# Side-chain changes in an antibody Fv modelled against a TusA-related sulfurtransferase

The target was a TusA-related sulfurtransferase from Betaproteobacteria, possibly a single domain of the full protein. The modelled site took in its N-terminal strand, the following loop and helix, and neighbouring strands with an acidic turn.

Target sequence: MKTLDVCGLSCPEPVVRTQAALKALPAGESLAVLADTATARDNILRTATQAGCRVRADNDGDAFRIVLTKA

Starting Fv: VH: EVQLVESGAEVKKPGASVKVSCKASGYTFTKYQITWVRQAPGQGLEWMGWISPSGGRKNYAQRLQGRVTMTTDTSTSTAYMELRSLRSDDTAVYYCARRLRGGPESLKKRRQPWGQGTLVTVSS VL: DIQMTQSPSSLSASVGDRVTITCRASQSIFSSVNWYQQKPGKAPKLLISAAGIRLSGVPSRFSGSGSGTDFTLTISSLQPDDFATYYCQQSYISPLTFGQGTKLEIK

In silico complex, binder last:
């Protein structure tokens, strides 16, 4: 599973980069995204859900780990 | 002062395992991931993976999956990288580094701490 | 995996020269490029992150630019301390691959 790191980026960059990585992701595959704010986490979850992905999020130390599975 | 101090050089035979330590000081160990990078003699840098000390999350290079284990001990502020089933092409200097995170203003004020490197020689 | 291709592989230059090293990614990585300097027997030193952000203690003669797939590291006036090997690294998506390196030697 590949990991995309969007920590330290200001909105909208975490979502923009996640969308680009999802576009390149084959159907049925998963992507991990690391984000460092709850705002970035929530925006990524919302955007990926709207795109039809299965989503979950966990804490990973001071960061959030969001797993996106493309339909 | 932030420091990462690695364990000493090792000589191993093919098929053995090696465990390199990286002791951190001068910062809150659980706040930052530790990245491992290796470099074979005369060759370029190879990213091996990273570990998050506070959550135990790991991300390994796919080509090392199944042979590498990264761990931490928060009570000693030490990260470990174990490589099993060693081959001659695993001969390299193994580095630990603190993973940098942050936006432009944070990055301008920081340095990336690196360990001094650990030479692991695999020879029959 | 994203491949990072550096050019040139090696370079001879004199003190005072302007040096440019390039790095090309096999796909767009936005500005997610790091540049490292490494001297023999030493750990790599991160000079530039996010394509153009110079880290603390890095001399102003080092600059980085680019976005998308094409990136450059420039040394505006080469100093004796700058003879080293330079690596780019993409920091966009794992595995965080390095370029093959550019060895900068004294002429």
């Amino acid at each position: 599973m590949k990991t995309l790191d969007v920590c330290g980026l200001s909105c909208p960059e975490p979502v923009v980069r996640t969308q680009a990585a999802l576009k390149a992701l084959p159907a049925g595959e998963s992507l991990a995204v690391l984000a460092d704010t709850a705002t970035a986490r929530d925006n990524i979850l919302r955007t990926a859900t709207q795109a039809g992905c299965r989503v979950r999020a966990d804490n990973d130390g001071d960061a959030f780990r969001i797993v996106l599975t493309k339909a | 002062e932030v420091q990462l101090v690695e364990s000493g050089a090792e000589v191993k035979k093919p098929g053995a395992s090696v465990k390199v330590s990286c002791k951190a000081s001068g910062y809150t160990f659980t706040k930052y991931q530790i990245t491992w990078v290796r470099q074979a003699p005369g060759q370029g840098l190879e990213w091996m993976g990273w570990i998050s000390p506070s959550g135990g999350r790991k991300n390994y290079a796919q080509r090392l999956q199944g042979r590498v284990t990264m761990t931490t001990d928060t009570s000693t502020s030490t990260a470990y990288m174990e490589l099993r089933s060693l081959r001659s092409d695993d001969t390299a200097v193994y580095y630990c580094a603190r993973r940098l995170r942050g936006g432009p203003e944070s990055l301008k004020k920081r340095r990336q701490p690196w360990g001094q490197g650990t030479l692991v020689t695999v020879s029959s | 995996d994203i491949q990072m291709t550096q050019s040139p592989s090696s370079l001879s230059a004199s003190v005072g020269d302007r040096v440019t090293i390039t790095c090309r990614a096999s796909q767009s990585i936005f500005s997610s490029v790091n540049w490292y300097q490494q001297k023999p027997g030493k750990a790599p030193k991160l000079l530039i992150s996010a394509a153009g952000i110079r880290l603390s203690g890095v001399p102003s003669r080092f600059s980085g630019s680019g976005s998308g797939t094409d990136f450059t590291l420039t040394i505006s006036s080469l100093q004796p301390d700058d003879f080293a090997t330079y690596y780019c690294q993409q920091s966009y998506i794992s595995p965080l691959t390095f370029g093959q390196g550019t060895k900068l030697e004294i002429k």

Binder residues are marked HC (heavy chain) or LC (light chain) and numbered sequentially along each chain; residues without a prefix belong to the target. All structures and outcomes were computed, so each verdict reflects a prediction rather than an experiment.

In the starting model, the light chain lay against the target's N-terminal strand and the helix around Arg17. The heavy chain reached the turn at Asp60 to Asp62, and HC Arg99 formed a salt bridge with Asp5. Each candidate was built on the running best, initially this design, and compared with it.

1. LC Y92R gave a far poorer predicted binder. In CDR-L3, LC Tyr92 had rested against Leu4 and hydrogen-bonded to the backbone of Arg17. The candidate could not be placed reliably on the target, so its contacts were unknown. Losing the ring while bringing a positive charge close to Arg17 was a plausible cause.

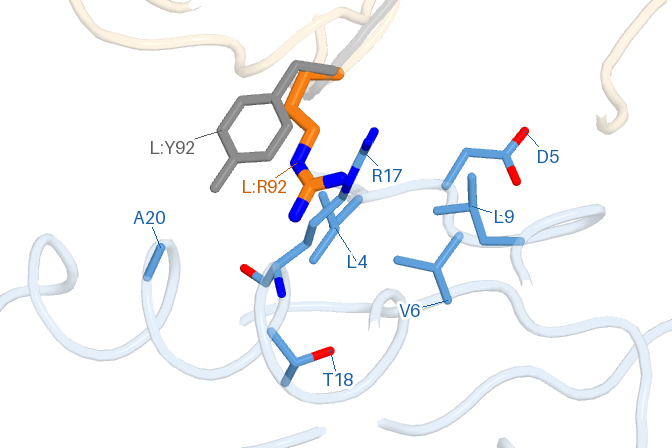
LC Y92R laid onto the earlier pose near target Leu4 and Arg17, with the old side chain gray, the new one orange and target residues blue. Only one of the repeated predictions is pictured each time, with dashes for its possible hydrogen bonds; the description keeps to bonds found in a majority of the models.

2. HC Q33Y produced a far better predicted binder, which became the running best. HC Gln33, in CDR-H1, had made no consistent contact, whereas the tyrosine lay against Leu34 and Asp60 and hydrogen-bonded to the latter. Tyrosine probably suited this mixed surface because its ring could cover the leucine while its hydroxyl served the carboxylate.

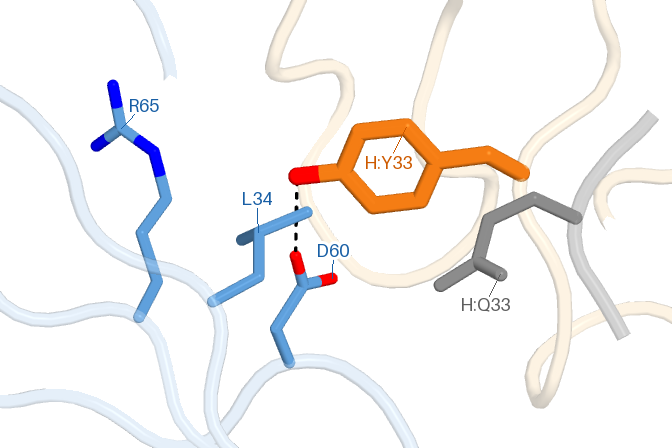
HC Q33Y with target Leu34, Asp60 and Arg65.

3. With HC R101K + LC F30M, the Fv was a far poorer predicted binder. HC Arg101 in CDR-H3 had formed a salt bridge with Asp62, and LC Phe30 in CDR-L1 had covered Val16, Arg17 and Ala20 on the helix. No dependable model of the new complex emerged. Although charge and hydrophobic character were conserved, each change replaced a flat group with a flexible chain, and either could have been responsible.

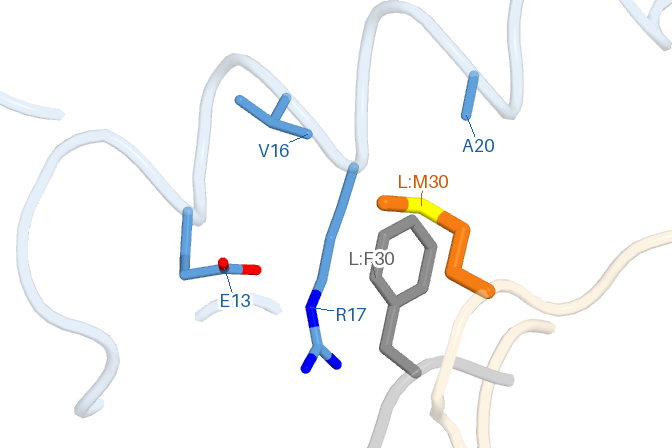
LC F30M with target Glu13, Val16, Arg17 and Ala20.

4. HC K31R + HC S54R made a poorer predicted binder. In CDR-H1, HC Arg31 retained the lysine's packing and salt bridge with Asp62, which HC Arg101 now also lay against. In CDR-H2, however, the hydrogen bond from HC Ser54 to the Gly61 backbone was lost, and its replacement only grazed Asp60. That made HC S54R the likelier cause, though it was not tested alone.

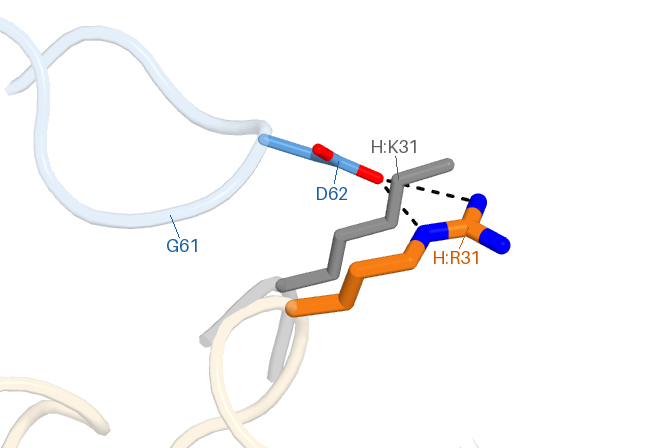
HC K31R with target Gly61 and Asp62.

5. LC G52S left predicted binding essentially unchanged and was not kept. Neither glycine nor serine at this CDR-L2 position made lasting contact with the target, so the added hydroxyl apparently had nothing to engage.

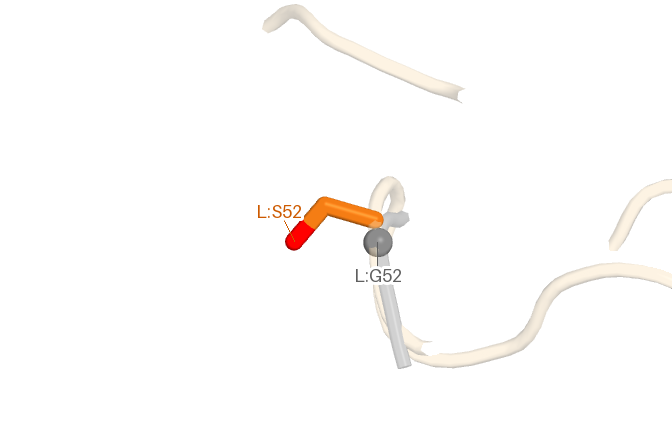
LC G52S, with no target residue near enough to be drawn.

6. The candidate carrying LC F30Y was a poorer predicted binder. Where phenylalanine had spanned Val16, Arg17 and Ala20, tyrosine met only Arg17, and LC Tyr92 lost its hydrogen bond to the Arg17 backbone. The nonpolar patch formed by valine and alanine probably accommodated the hydroxyl badly, since burying a polar group without a partner is costly.

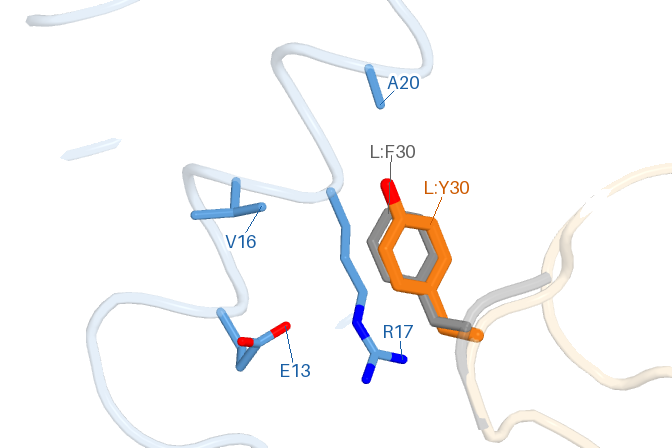
LC F30Y with target Glu13, Val16, Arg17 and Ala20.

7. Combining HC S54R + LC F30Y yielded a far poorer predicted binder. LC Tyr30 again kept only Arg17 of the helix patch, and HC Arg54 gave up the serine's bond to Gly61 without finding a stable partner. Hydrogen bonds from HC Ser52 to Asp60 and from LC Tyr92 to Arg17 also disappeared. The drop exceeded that for LC F30Y alone, suggesting that the arginine did harm of its own.

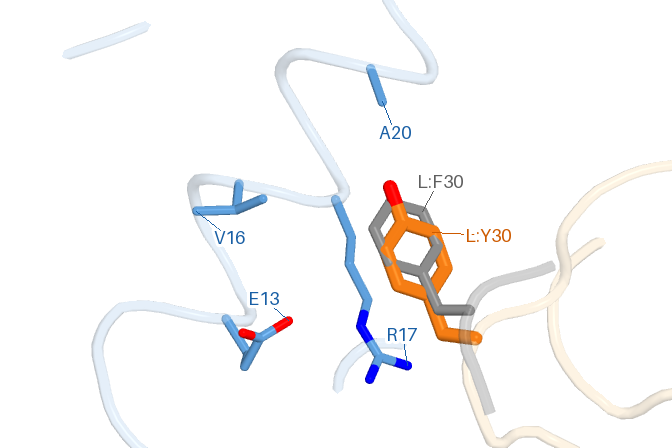
LC F30Y beside target Val16, Arg17 and Ala20.

8. HC Y33Q + HC S106D resulted in a poorer predicted binder. The restored glutamine merely brushed Asp60, forfeiting the tyrosine's hydrogen bond and its contact with Leu34. HC Trp50 also left Leu34, and HC Asn59 lost a hydrogen bond to Thr3. Neither residue at HC position 106, in CDR-H3, engaged the target steadily, so the reversion was the probable cause, and the tyrosine may have helped to seat its neighbours.

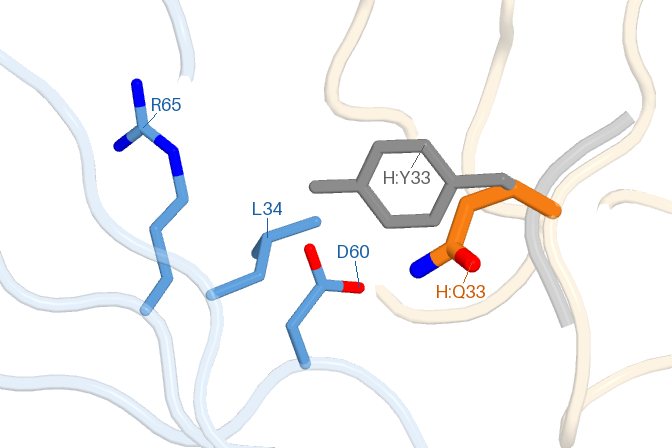
HC Y33Q with target Leu34, Asp60 and Arg65.

9. HC G102T + LC S94R was a far poorer predicted binder. HC Gly102 had sat lightly against Cys7 and Gly8, while LC Ser94 had hydrogen-bonded to the Thr3 backbone, partly through its own main chain. The new complex was too uncertain to interpret. Larger side chains may have crowded either close approach, but the two effects could not be separated.

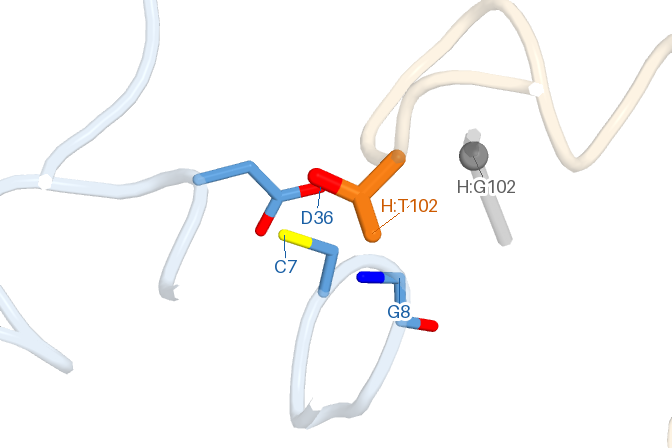
HC G102T laid onto the earlier pose, with target Cys7, Gly8 and Asp36.

10. HC T30S + LC I93Y also gave a far poorer predicted binder. HC Ser30 skimmed Gly61 just as threonine had. LC Tyr93 kept the isoleucine's contacts with Lys2 and Leu4 and extended to Ala21 and Leu31, while HC Arg57 gained packing and a salt bridge with Asp60. These contacts did not explain the decline.

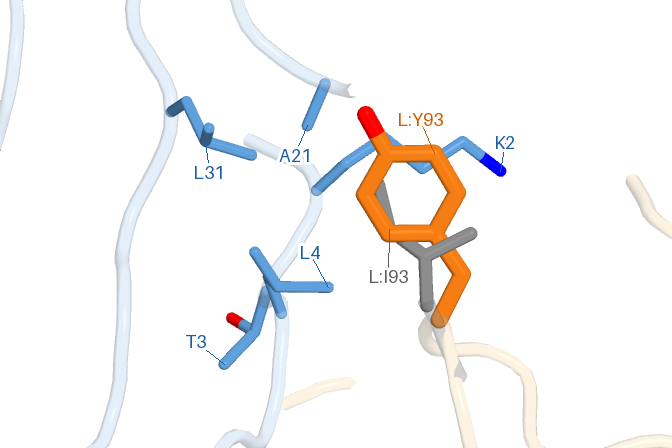
LC I93Y with target Lys2, Leu4, Ala21 and Leu31.

11. With HC G103N, the Fv was neither a better nor a poorer predicted binder, and the running best stood. Asparagine at this CDR-H3 position, like glycine, made only glancing contact with Gly8. There seemed to be room for a side chain, although this one gained nothing.

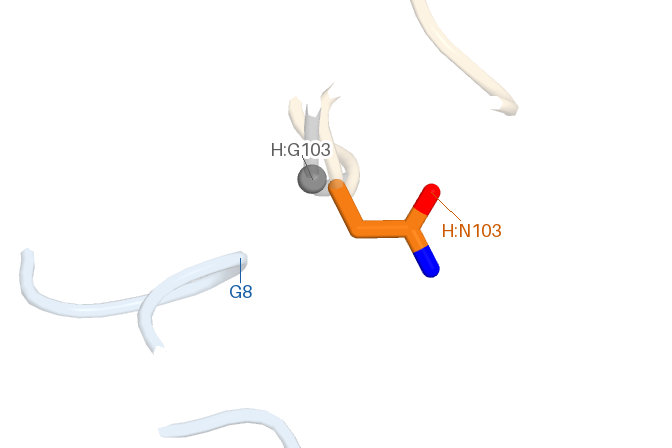
HC G103N with target Gly8.

12. HC R57I + HC R110K led to a poorer predicted binder. HC Arg57 in CDR-H2 had formed a salt bridge with Asp58, hydrogen-bonded to the Asn59 backbone and leaned on Arg65, despite the nearby positive charges of Arg56 and Arg65. Isoleucine offered only packing against Asp60 and Arg65. HC Lys31 also stopped packing against Asp62, and HC Ser54 lost its bond to Gly61. HC position 110 had no regular contact in either form, so the loss more likely came from placing a nonpolar residue on a charged surface.

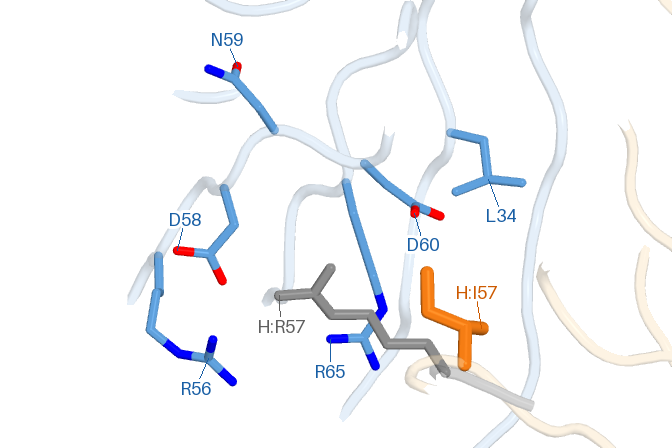
HC R57I with target Arg56, Asp58, Asn59, Asp60 and Arg65.

13. HC S54Y + HC R57N made a better predicted binder, and both changes were carried forward. HC Tyr54 exchanged the serine's hydrogen bond for packing along Asn59, Asp60 and Gly61. HC Asn57 gave up the salt bridge with Asp58, but shed the like-charge pairing and hydrogen-bonded to Arg65 while still resting against it. A ring over the turn and a neutral partner for Arg65 were both plausible benefits, though neither was isolated.

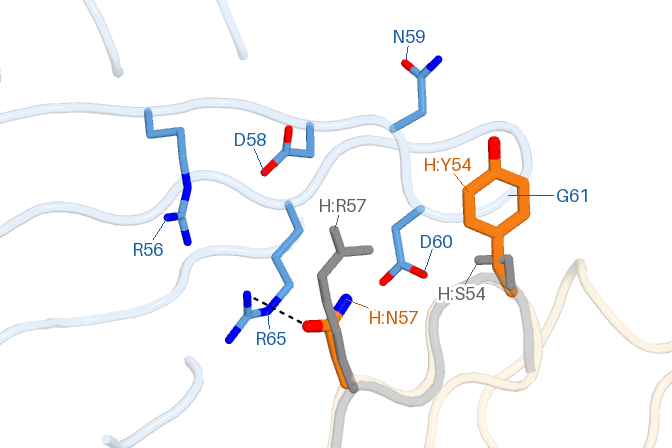
HC S54Y + HC R57N with target Arg56, Asp58 to Gly61, and Arg65.

14. HC G103Y + LC Y92E gave a better predicted binder and became the running best. HC Tyr103 covered Gly8, Leu9 and Asp36 and hydrogen-bonded to Asp36, where glycine had scarcely reached Gly8. LC Glu92 preserved the Leu4 contact and a main-chain bond with Asp5, but replaced the tyrosine's packing and backbone bond at Arg17 with a salt bridge. This charge pairing fitted the earlier decline with LC Y92R, although either change could have supplied the gain. Elsewhere, Asp62 traded salt bridges with HC Lys31 and HC Arg101 for a main-chain bond with HC Lys31 and contact with HC Tyr32. HC Asn57 gained a bond to Asp60, and LC Phe30 left Ala20.

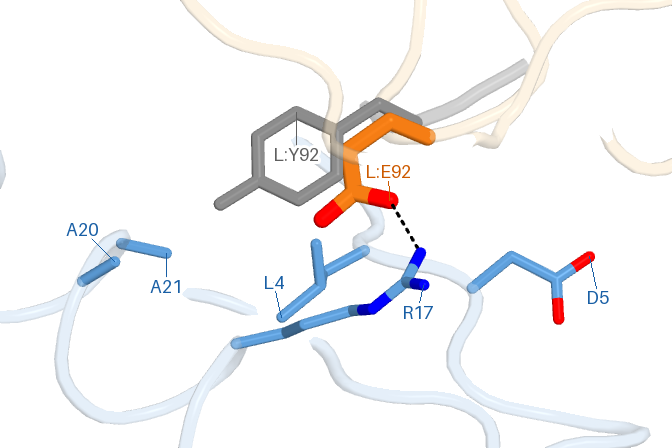
LC Y92E with target Leu4, Asp5 and Arg17.

15. The pair HC Y54I + HC Y103D produced a poorer predicted binder. HC Ile54 no longer held the stretch from Asn59 to Gly61, and HC Asp103 retained only a faint touch on Gly8. HC Arg101 lost its packing and backbone bond with Asp5 and returned to Asp62, which HC Tyr32 left. Both replacements probably lacked the reach of tyrosine, and the aspartate may also have been repelled by Asp36; their separate costs were unknown.

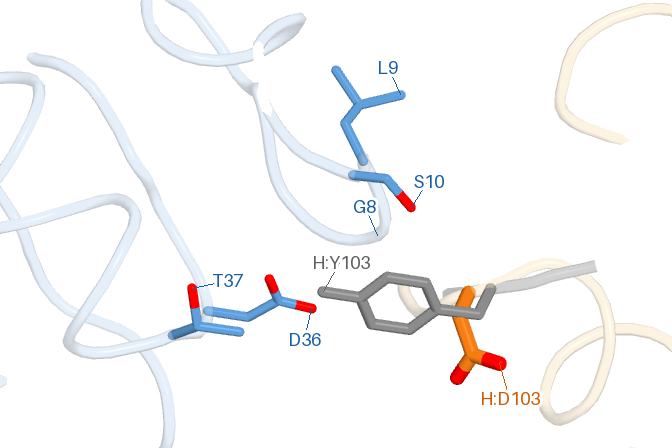
HC Y103D with target Gly8, Leu9 and Asp36.

16. HC R99K was a poorer predicted binder. Lysine kept this CDR-H3 position's salt bridge with Asp5, but HC Arg101 lost its bond to the Asp5 backbone and paired with Asp62. In turn, Asp62 lost its main-chain bond with HC Lys31 and its contact with HC Tyr32. Charge alone thus appeared insufficient, and arginine's longer, planar side chain may have organised the surrounding contacts.

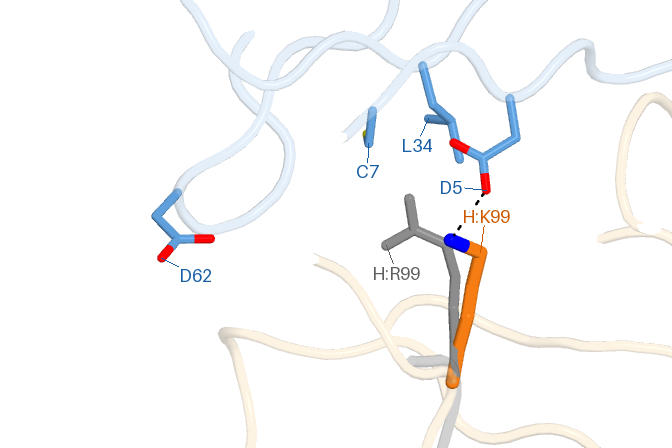
HC R99K with target Asp5, Cys7, Leu34 and Asp62.

The best design overall was candidate 14, carrying HC Q33Y + HC S54Y + HC R57N + HC G103Y + LC Y92E. It was a far better predicted binder than the starting Fv, and its interface was modelled with confidence.

Final Fv: VH: EVQLVESGAEVKKPGASVKVSCKASGYTFTKYYITWVRQAPGQGLEWMGWISPYGGNKNYAQRLQGRVTMTTDTSTSTAYMELRSLRSDDTAVYYCARRLRGYPESLKKRRQPWGQGTLVTVSS VL: DIQMTQSPSSLSASVGDRVTITCRASQSIFSSVNWYQQKPGKAPKLLISAAGIRLSGVPSRFSGSGSGTDFTLTISSLQPDDFATYYCQQSEISPLTFGQGTKLEIK

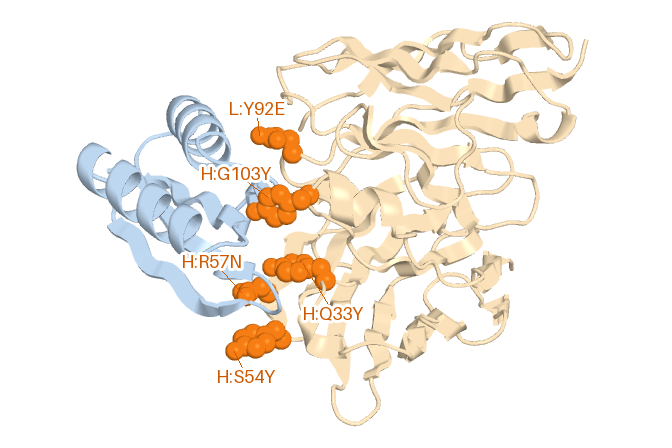
The whole final complex, with the target pale blue, the binder pale orange and side chains that differ from the start as orange spheres.

Against this target, the predictions favoured heavy-chain tyrosines able to reach the surface: most clearly at HC position 33, against Leu34 and Asp60, and, on the evidence of paired changes, at HC 54 over the turn and HC 103 beside Leu9 and Asp36. The target's arginines appeared to prefer complementary partners, namely a neutral amide at HC 57 for Arg65 and a glutamate at LC 92 for Arg17. The predictions also favoured retaining HC Arg99 at Asp5 and LC Phe30 on the helix and, less certainly, HC Arg101, HC Gly102, LC Ile93 and LC Ser94. They disfavoured arginine at LC 92 or HC 54, and probably a nonpolar residue at HC 57 or added bulk along the N-terminal strand. Even conservative changes, such as lysine at HC 99 or tyrosine at LC 30, weakened predicted binding.